Substitutions in a minibinder against Dau c 1

The target is the major carrot allergen Dau c 1: MGAQSHSLEITSSVSAEKIFSGIVLDVDTVIPKAAPGAYKSVEVKGDGGAGTVRIITLPEGSPITSMTVRTDAVNKEALTYDSTVIDGDILLGFIESIETHLVVVPTADGGSITKTTAIFHTKGDAVVPEENIKFADAQNTALFKAIEAYLIAN

The starting binder has 67 residues: SRAAAETEADEAELSYIFREVAPYYFKATTHDLPPGPERDEVERKLAEFRRELRELIARIRRREAAQ

The predicted pose of the binder on its target:
Amino acid sequence: MGAQSHSLEITSSVSAEKIFSGIVLDVDTVIPKAAPGAYKSVEVKGDGGAGTVRIITLPEGSPITSMTVRTDAVNKEALTYDSTVIDGDILLGFIESIETHLVVVPTADGGSITKTTAIFHTKGDAVVPEENIKFADAQNTALFKAIEAYLIAN
Amino acid sequence: SRAAAETEADEAELSYIFREVAPYYFKATTHDLPPGPERDEVERKLAEFRRELRELIARIRRREAAQ
């Protein structure tokens, strides 16, 4: 059983508190408005805090069909969000879970940097290939940019 | 070993699938393609890669269940 770490940082002109609200606190209402069609459906079980489970179905064109994400912690003061992908074919048959840690940090110019670290807990000696990570980074960045554009306009 | 070789083969196939699907998925999600041959080709390719990935995942799961 192994662990493989990967990080992504995205800079924004939008303030850290506004970004955190859009991508974490209000995410269930923001994504359908900002990026209609990004998810085919989302079933939310919980109040948005720790223990909340989101069962996400991806659209037909996506190579991945589903992921189930559990919220582990939300800290509004620190602007941190911890979650774990616990099920779905996003786990590719050899990933046991994907542990994710997100923080939004303000920058001096009034914008922000969103820093995400993913830890892939894999079975045996398996390694998540770089091409899979590149694809995920591209999708996560595209979703972030759609939310960012929505937040700027609203 | 045989297990190591199978894992390397699966990782290579995963890498291939995601490298090849990316431009079609990008086009499908960022271009508003009108009905026609280009949209048909993109949809056909996406369906093909989705099917290939499902078969690969099923194979990985069977191997894991047998160990």
């Amino acid at each position: 059983m192994g662990a493989q770490s990967h990080s992504l940082e995205i800079t924004s002109s939008v303030s850290a508190e506004k970004i955190f609200s859009g991508i974490v606190l209000d995410v269930d209402t923001v994504i359908p408005k900002a990026a209609p069609g990004a998810y085919k459906s989302v079933e939310v079980k919980g109040d948005g805090g720790a223990g909340t489970v989101r069962i996400i179905t991806l659209p037909e064109g996506s190579p991945i069909t589903s992921m189930t994400v559990r919220t582990d912690a939300v800290n509004k003061e620190a602007l941190t969000y911890d979650s774990t992908v616990i099920d779905g074919d996003i786990l590719l048959g050899f990933i046991e879970s994907i542990e994710t840690h997100l923080v939004v940090v303000p920058t001096a110019d009034g914008g922000s940097i969103t820093k995400t670290t993913a830890i892939f807990h894999t079975k045996g000696d398996a390694v998540v290939p770089e091409e899979n990570i590149k694809f995920a980074d591209a999708q996560n960045t595209a979703l972030f940019k759609a939310i960012e554009a929505y937040l700027i306009a609203n | 070993s045989r297990a190591a070789a199978e894992t390397e083969a699966d990782e290579a196939e995963l890498s291939y699938i995601f490298r090849e699907v990316a431009p079609y998925y990008f086009k499908a999600t960022t271009h508003d393609l009108p009905p026609g041959p280009e949209r048909d080709e993109v949809e056909r390719k996406l369906a093909e890669f989705r099917r290939e990935l499902r078969e690969l995942i099923a194979r990985i799961r069977r191997r894991e269940a047998a160990q």

The site combines hydrophobic target residues (Pro63, Ile64, Leu92, Phe94 and Pro129 in loops, Phe135 in a helix) with charged ones such as Asp89, Lys123 and Asp125. The binder meets it with two helices. All structures and binding outcomes here come from computation, not measurement. Each trial is compared with the baseline, the best design so far, and its substitutions are kept only where stated.

What happens with tryptophan in place of Ala22 in the binder's first helix and glutamine in place of Leu46 in its second?

Result: The variant is predicted to bind far worse. Ala22 lies against target Phe135 and Leu46 against target Gly61, but the altered binder cannot be placed reliably. Crowding by tryptophan or the loss of hydrophobic leucine could be responsible.

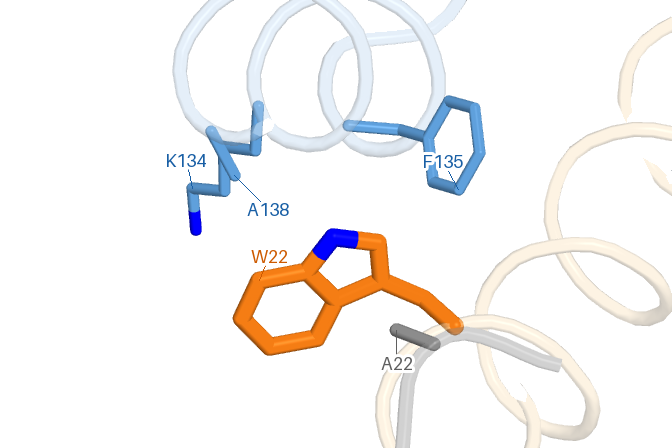
Tryptophan (orange) in place of binder Ala22 (gray), with target Lys134, Phe135 and Ala138 (blue). Dashes in these pictures mark polar contacts in a single prediction; the text goes by what most predictions agree on, which may be fewer bonds.

What about alanine in place of Leu46 and methionine in place of Glu64, both in the second helix?

Result: The pair is predicted to be harmful. Alanine loses leucine's contact with target Gly61. Glutamate rests on target Lys123, whereas methionine only grazes it and nearby Gly93 and Phe94. Either loss may matter.

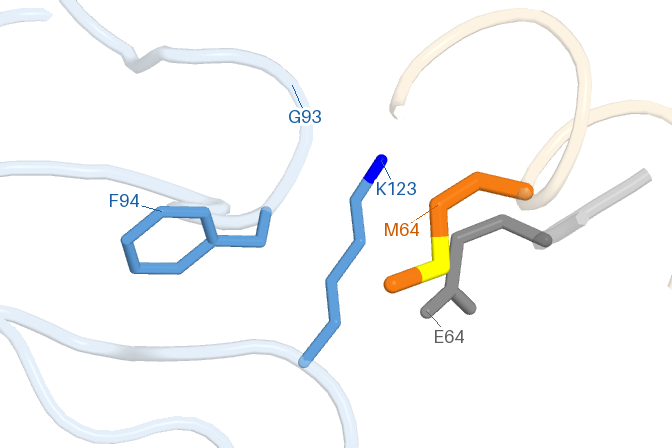
Methionine in place of binder Glu64, with target Gly93, Phe94 and Lys123.

How does the second helix take threonine in place of Arg50 and glutamine in place of Ile60?

Result: Far worse binding is predicted. In the baseline, Arg50 hydrogen-bonds to the backbone of target Glu60, and Ile60 covers target Gly93 and Phe94. With both replaced, no dependable binding arrangement emerges.

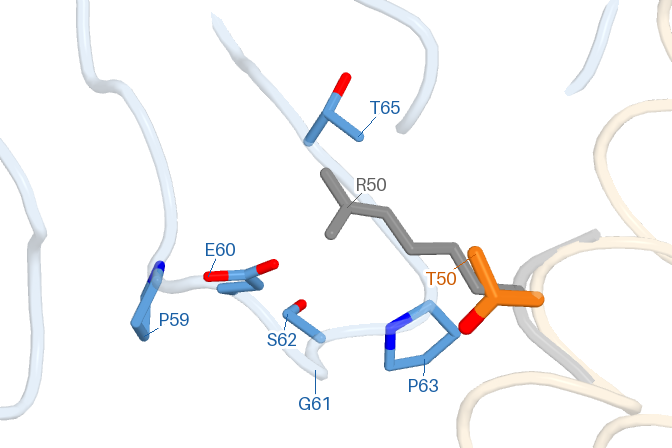
Threonine in place of binder Arg50, with target Glu60, Ser62 and Pro63.

What follows from tryptophan in place of Glu11 and asparagine in place of Phe18 in the first helix?

Result: Together they are predicted to be very harmful. Glu11 hydrogen-bonds to the backbone of target Val127, while Phe18 nestles among target Pro63, Ile64, Asn132 and Phe135. The variant's placement is uncertain. Small, polar asparagine probably fills that space poorly, though tryptophan may contribute.

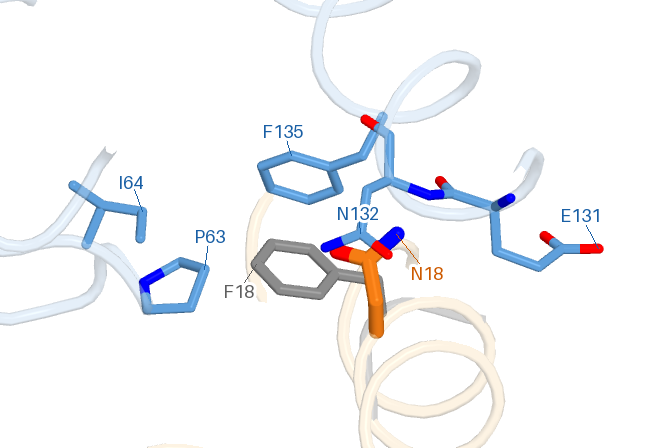
Asparagine in place of binder Phe18, overlaid on the baseline pose, with target Pro63, Ile64 and Phe135.

And arginine in place of Thr7, early in the first helix?

Result: This design is predicted to bind better and becomes the baseline. Arginine keeps threonine's contact with target Ala126 and adds a salt bridge to target Asp125. Its length and positive charge seem to suit this acidic loop.

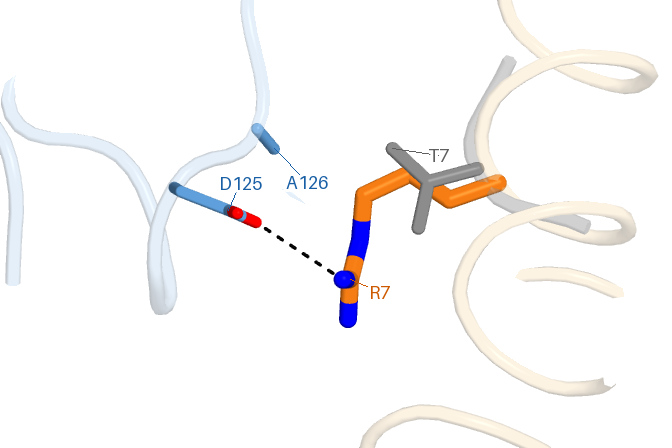
Arginine in place of binder Thr7, with target Asp125 and Ala126.

What comes of valine in place of Arg19 and methionine in place of Arg50, one in each helix?

Result: The prediction is much worse binding. Arg19 leans on target Glu131, and Arg50 contacts target Glu60 and Thr65. The variant has no trustworthy pose. Methionine cannot supply arginine's hydrogen bond to the target backbone, and both substitutions remove positive charge near glutamates, so either could hurt.

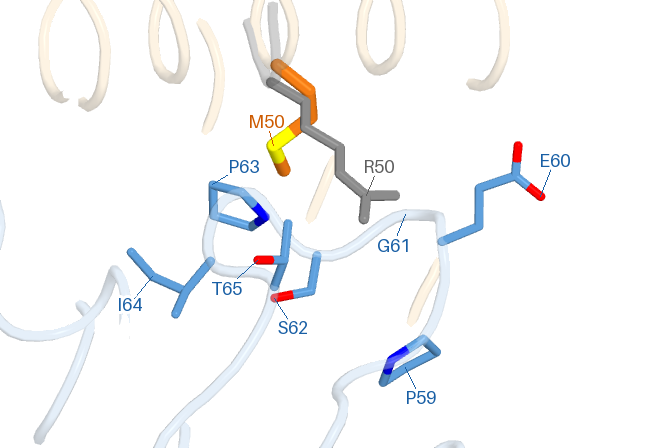
Methionine in place of binder Arg50, overlaid on the baseline pose, with target Glu60 and Thr65.

How do glutamine in place of Arg54 and leucine in place of Glu64 fare in the second helix?

Result: They are predicted to be helpful, and both join Arg7 in the baseline. Arg54 has no lasting partner, whereas glutamine hydrogen-bonds to target Asp89. Leucine retains the contact with target Lys123 and also reaches the hydrophobic target Phe94. Either gain could explain the improvement, which comes despite the loss of binder Arg7's salt bridge.

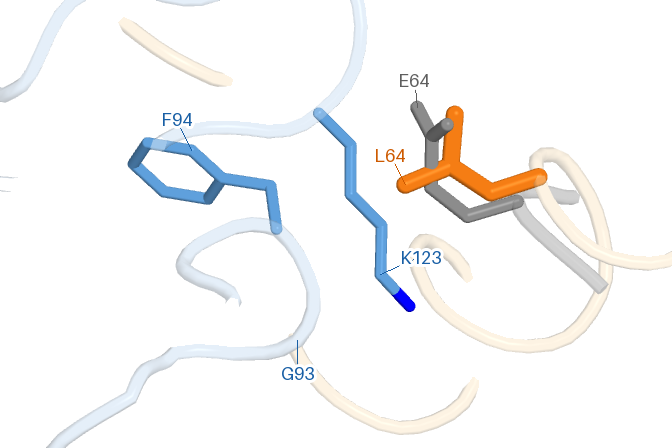
Leucine in place of binder Glu64, with target Gly93, Phe94 and Lys123.

What if alanine stands in place of both Leu14 and Ile57, one in each helix?

Result: The design is predicted to bind far worse. Leu14 spans target Leu92, Phe94 and Pro129, but alanine merely brushes the proline. Ala57, like isoleucine, meets target Leu92. Hydrogen bonds from binder Arg50 and Gln54 also disappear, suggesting that the lost bulk loosens the wider interface.

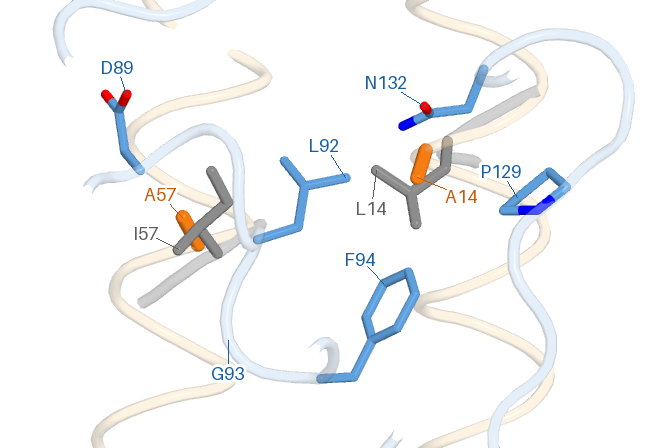
Alanine in place of binder Leu14 and Ile57, with target Leu92, Phe94 and Pro129.

What does tyrosine in place of Ile57 do alone?

Result: It is predicted to be very harmful. Tyrosine still touches target Leu92, but binder Gln54 loses its bond to target Asp89 and binder Arg50 leaves target Pro63. The large ring may displace its neighbours.

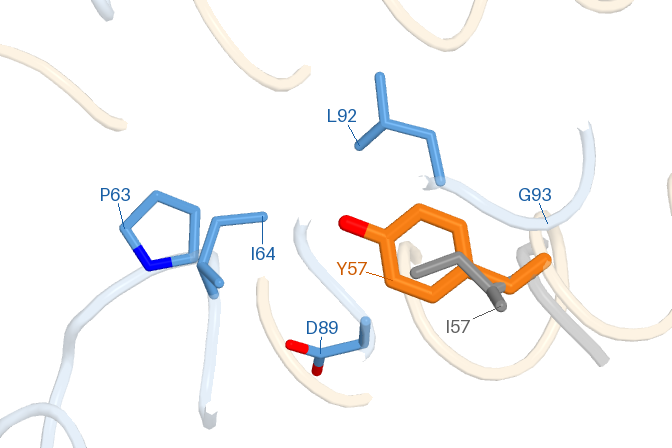
Tyrosine in place of binder Ile57, with target Pro63, Asp89 and Leu92.

How does the first helix respond to lysine in place of Ser15 and arginine in place of Tyr25?

Result: Predicted binding is far worse. Ser15 touches target Glu131, and Tyr25 lies across target Gly61, Ser62, Phe135 and Gln139. Neither replacement holds a contact, and the binder shifts. Losing the broad aromatic ring is a plausible cause, though this trial does not isolate it.

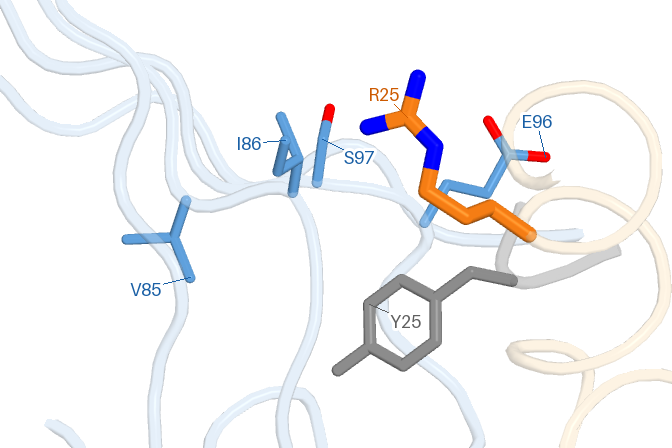
Arginine in place of binder Tyr25, with the baseline overlaid on the new pose, beside target Val85, Ile86, Glu96 and Ser97.

What about glutamine in place of Ile60, this time by itself?

Result: The variant is predicted to bind worse. Glutamine stays against target Gly93 but loses target Phe94, whose ring probably prefers a hydrophobic partner. Binder Arg50 also loses its hydrogen bond.

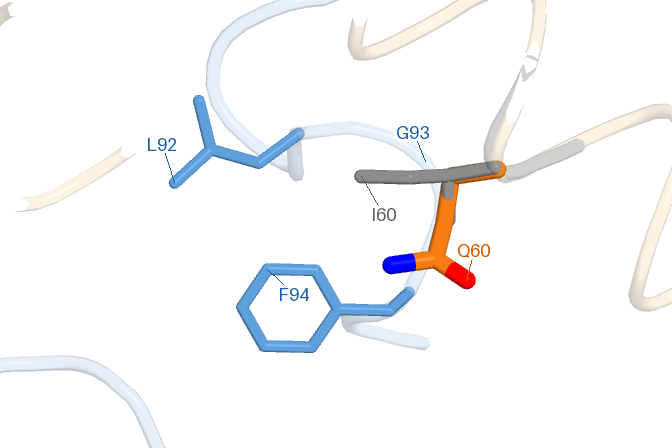
Glutamine in place of binder Ile60, with target Leu92, Gly93 and Phe94.

What is the effect of asparagine in place of Gln54?

Result: It is predicted to be harmless, with no gain, so Gln54 stays. The shorter amide scarcely reaches target Asp89, suggesting that glutamine's hydrogen bond there is dispensable.

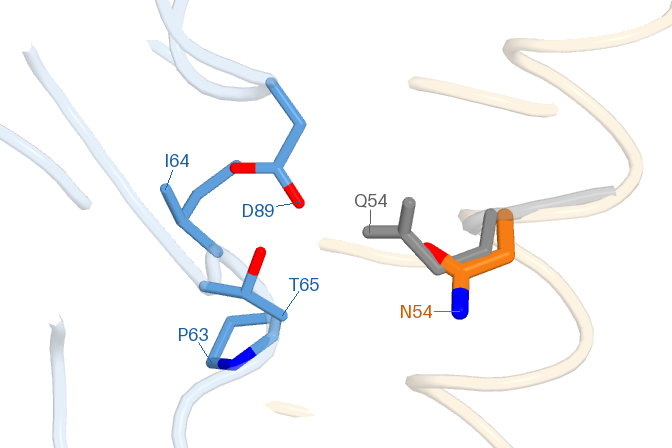
Asparagine in place of binder Gln54, with target Thr65 and Asp89.

And histidine in place of Ala22, in the first helix?

Result: Predicted binding is about the same, and Ala22 remains. Both side chains rest on target Phe135, so there appears to be room for a modest ring but little reward.

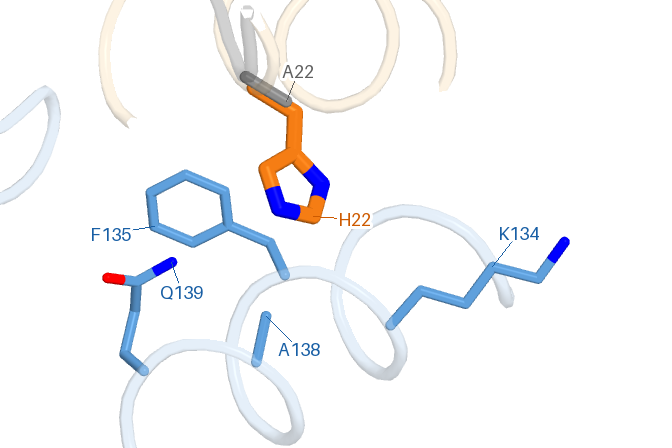
Histidine in place of binder Ala22, with target Phe135 and Ala138.

How does tyrosine in place of Phe18 fare, one turn away?

Result: This substitution is predicted to be very harmful. Phe18 sits among target Pro63, Ile64, Leu92, Asn132 and Phe135, and with tyrosine no convincing complex forms. The only addition is a hydroxyl, which may lack room or a hydrogen-bond partner in this largely hydrophobic pocket.

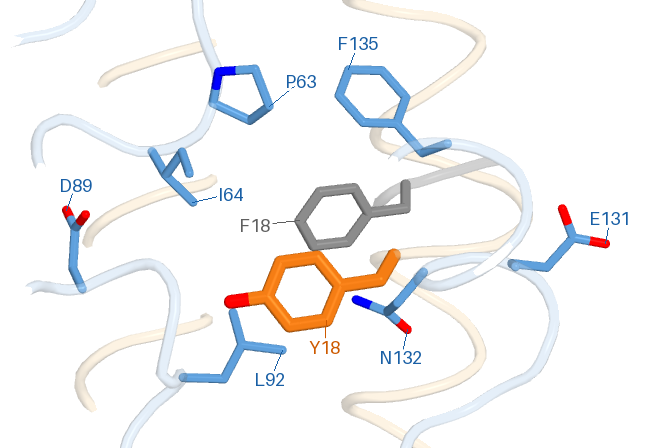
Tyrosine in place of binder Phe18, overlaid on the baseline pose, with target Ile64, Leu92 and Phe135.

What happens with arginine in place of Glu11 in the first helix and glutamate in place of Asp40 in the second?

Result: The pair is predicted to be harmless but no better, and is not kept. Arg11 gives up the backbone bond to target Val127 while staying on target Pro129. A new hydrogen bond from binder Ser15 to target Glu131 may compensate. Neither residue at binder position 40 steadily engages the target.

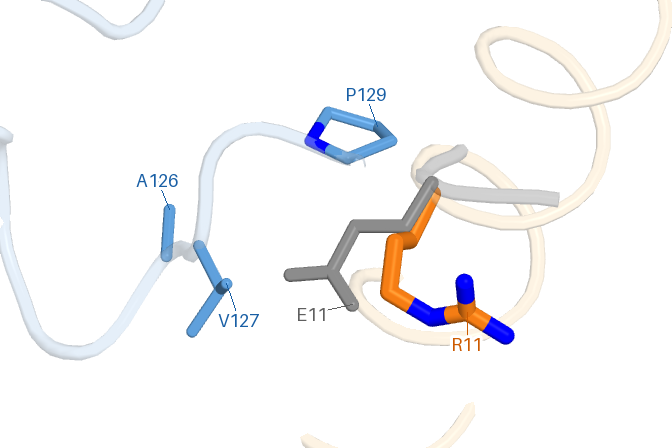
Arginine in place of binder Glu11, with target Ala126, Val127 and Pro129.

What of tyrosine in place of Glu11?

Result: Worse binding is predicted. Tyrosine touches target Phe94, Ala126 and Pro129 but lacks the bond to target Val127. Since the arginine variant tolerates that loss, a likelier cause is that binder Arg7 now loses contact with target Asp125 and Ala126.

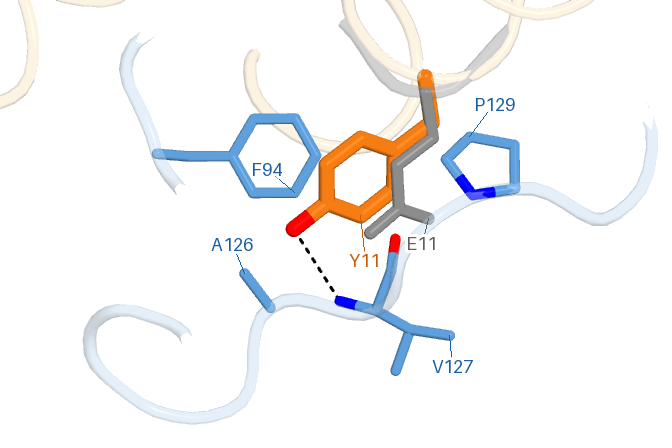
Tyrosine in place of binder Glu11, with target Phe94, Ala126, Val127 and Pro129.

How does the second helix take glutamine in place of Arg50?

Result: The change is predicted to be neutral, so Arg50 stays. Glutamine remains against target Pro63 and hydrogen-bonds to the target backbone at Ser62 instead of Glu60. A long polar side chain may matter more than charge. That would fit the threonine and methionine trials, although each includes another substitution.

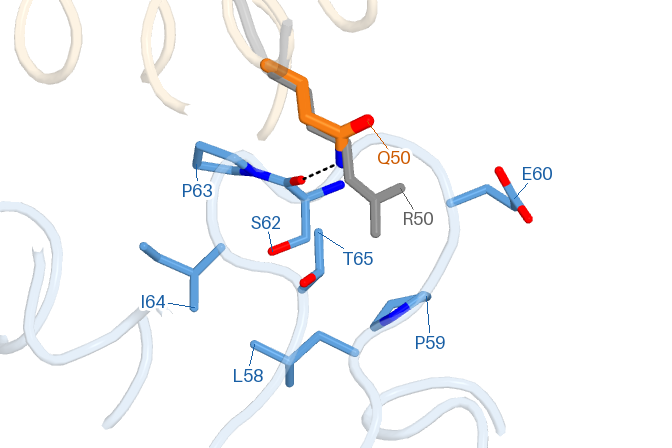
Glutamine in place of binder Arg50, with target Glu60, Ser62 and Pro63.

What follows from threonine in place of Arg7 and isoleucine in place of Phe18 in the first helix?

Result: The combination is predicted to be harmful. Threonine keeps target Ala126 but loses target Asp125. Isoleucine holds target Asn132 and Phe135 without reaching target Pro63, Ile64 or Leu92. It seems to underfill the pocket, but undoing the helpful Arg7 substitution could also account for the decline.

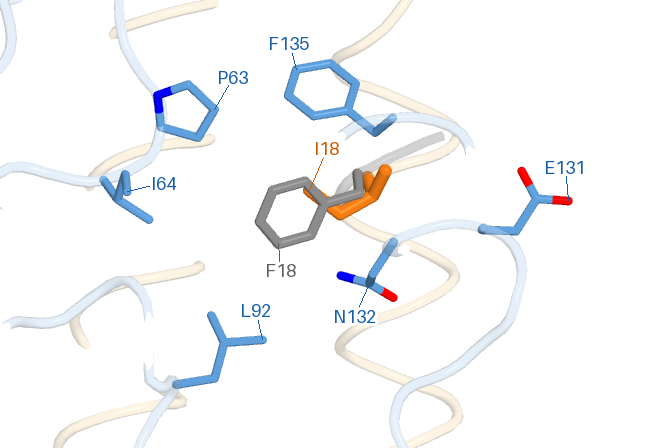
Isoleucine in place of binder Phe18, with target Pro63, Ile64, Leu92, Asn132 and Phe135.

The best design carries arginine in place of Thr7, glutamine in place of Arg54 and leucine in place of Glu64. Its interface is modelled with confidence, and it is predicted to bind far better than the start.

Its sequence is: SRAAAEREADEAELSYIFREVAPYYFKATTHDLPPGPERDEVERKLAEFRRELQELIARIRRRLAAQ

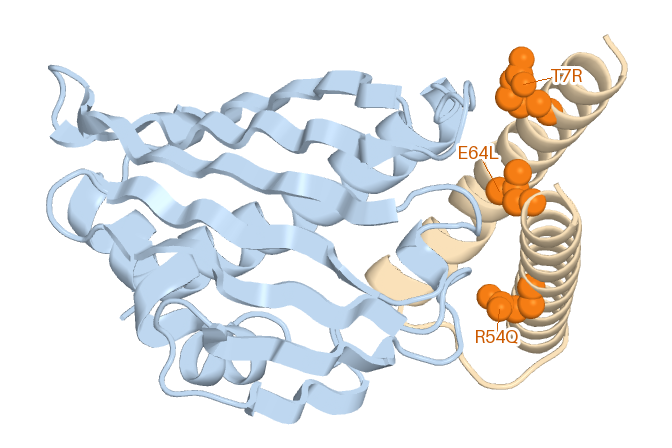
The final complex, with the target pale blue, the binder pale orange and side chains that differ from the start as orange spheres.

What does this target want from a binder? The predictions favor a closely fitted hydrophobic centre: binder Phe18 in the pocket lined by target Ile64, Leu92 and Phe135, and aliphatic Ile57 and Ile60 against the target loop from Leu92 to Phe94. Paired substitutions also support leucine at binder position 14 and tyrosine at 25.

Around that centre, they favor arginine at binder position 7 and, less certainly, a long hydrogen-bond donor at 50 and leucine at 64 together with an amide at 54. Binder position 11 accepts glutamate or arginine, and 22 accepts alanine or histidine. The predictions argue against trimming the central side chains, making binder position 60 polar, or putting tyrosine at 11, 18 or 57, where fit appears to matter more than added size.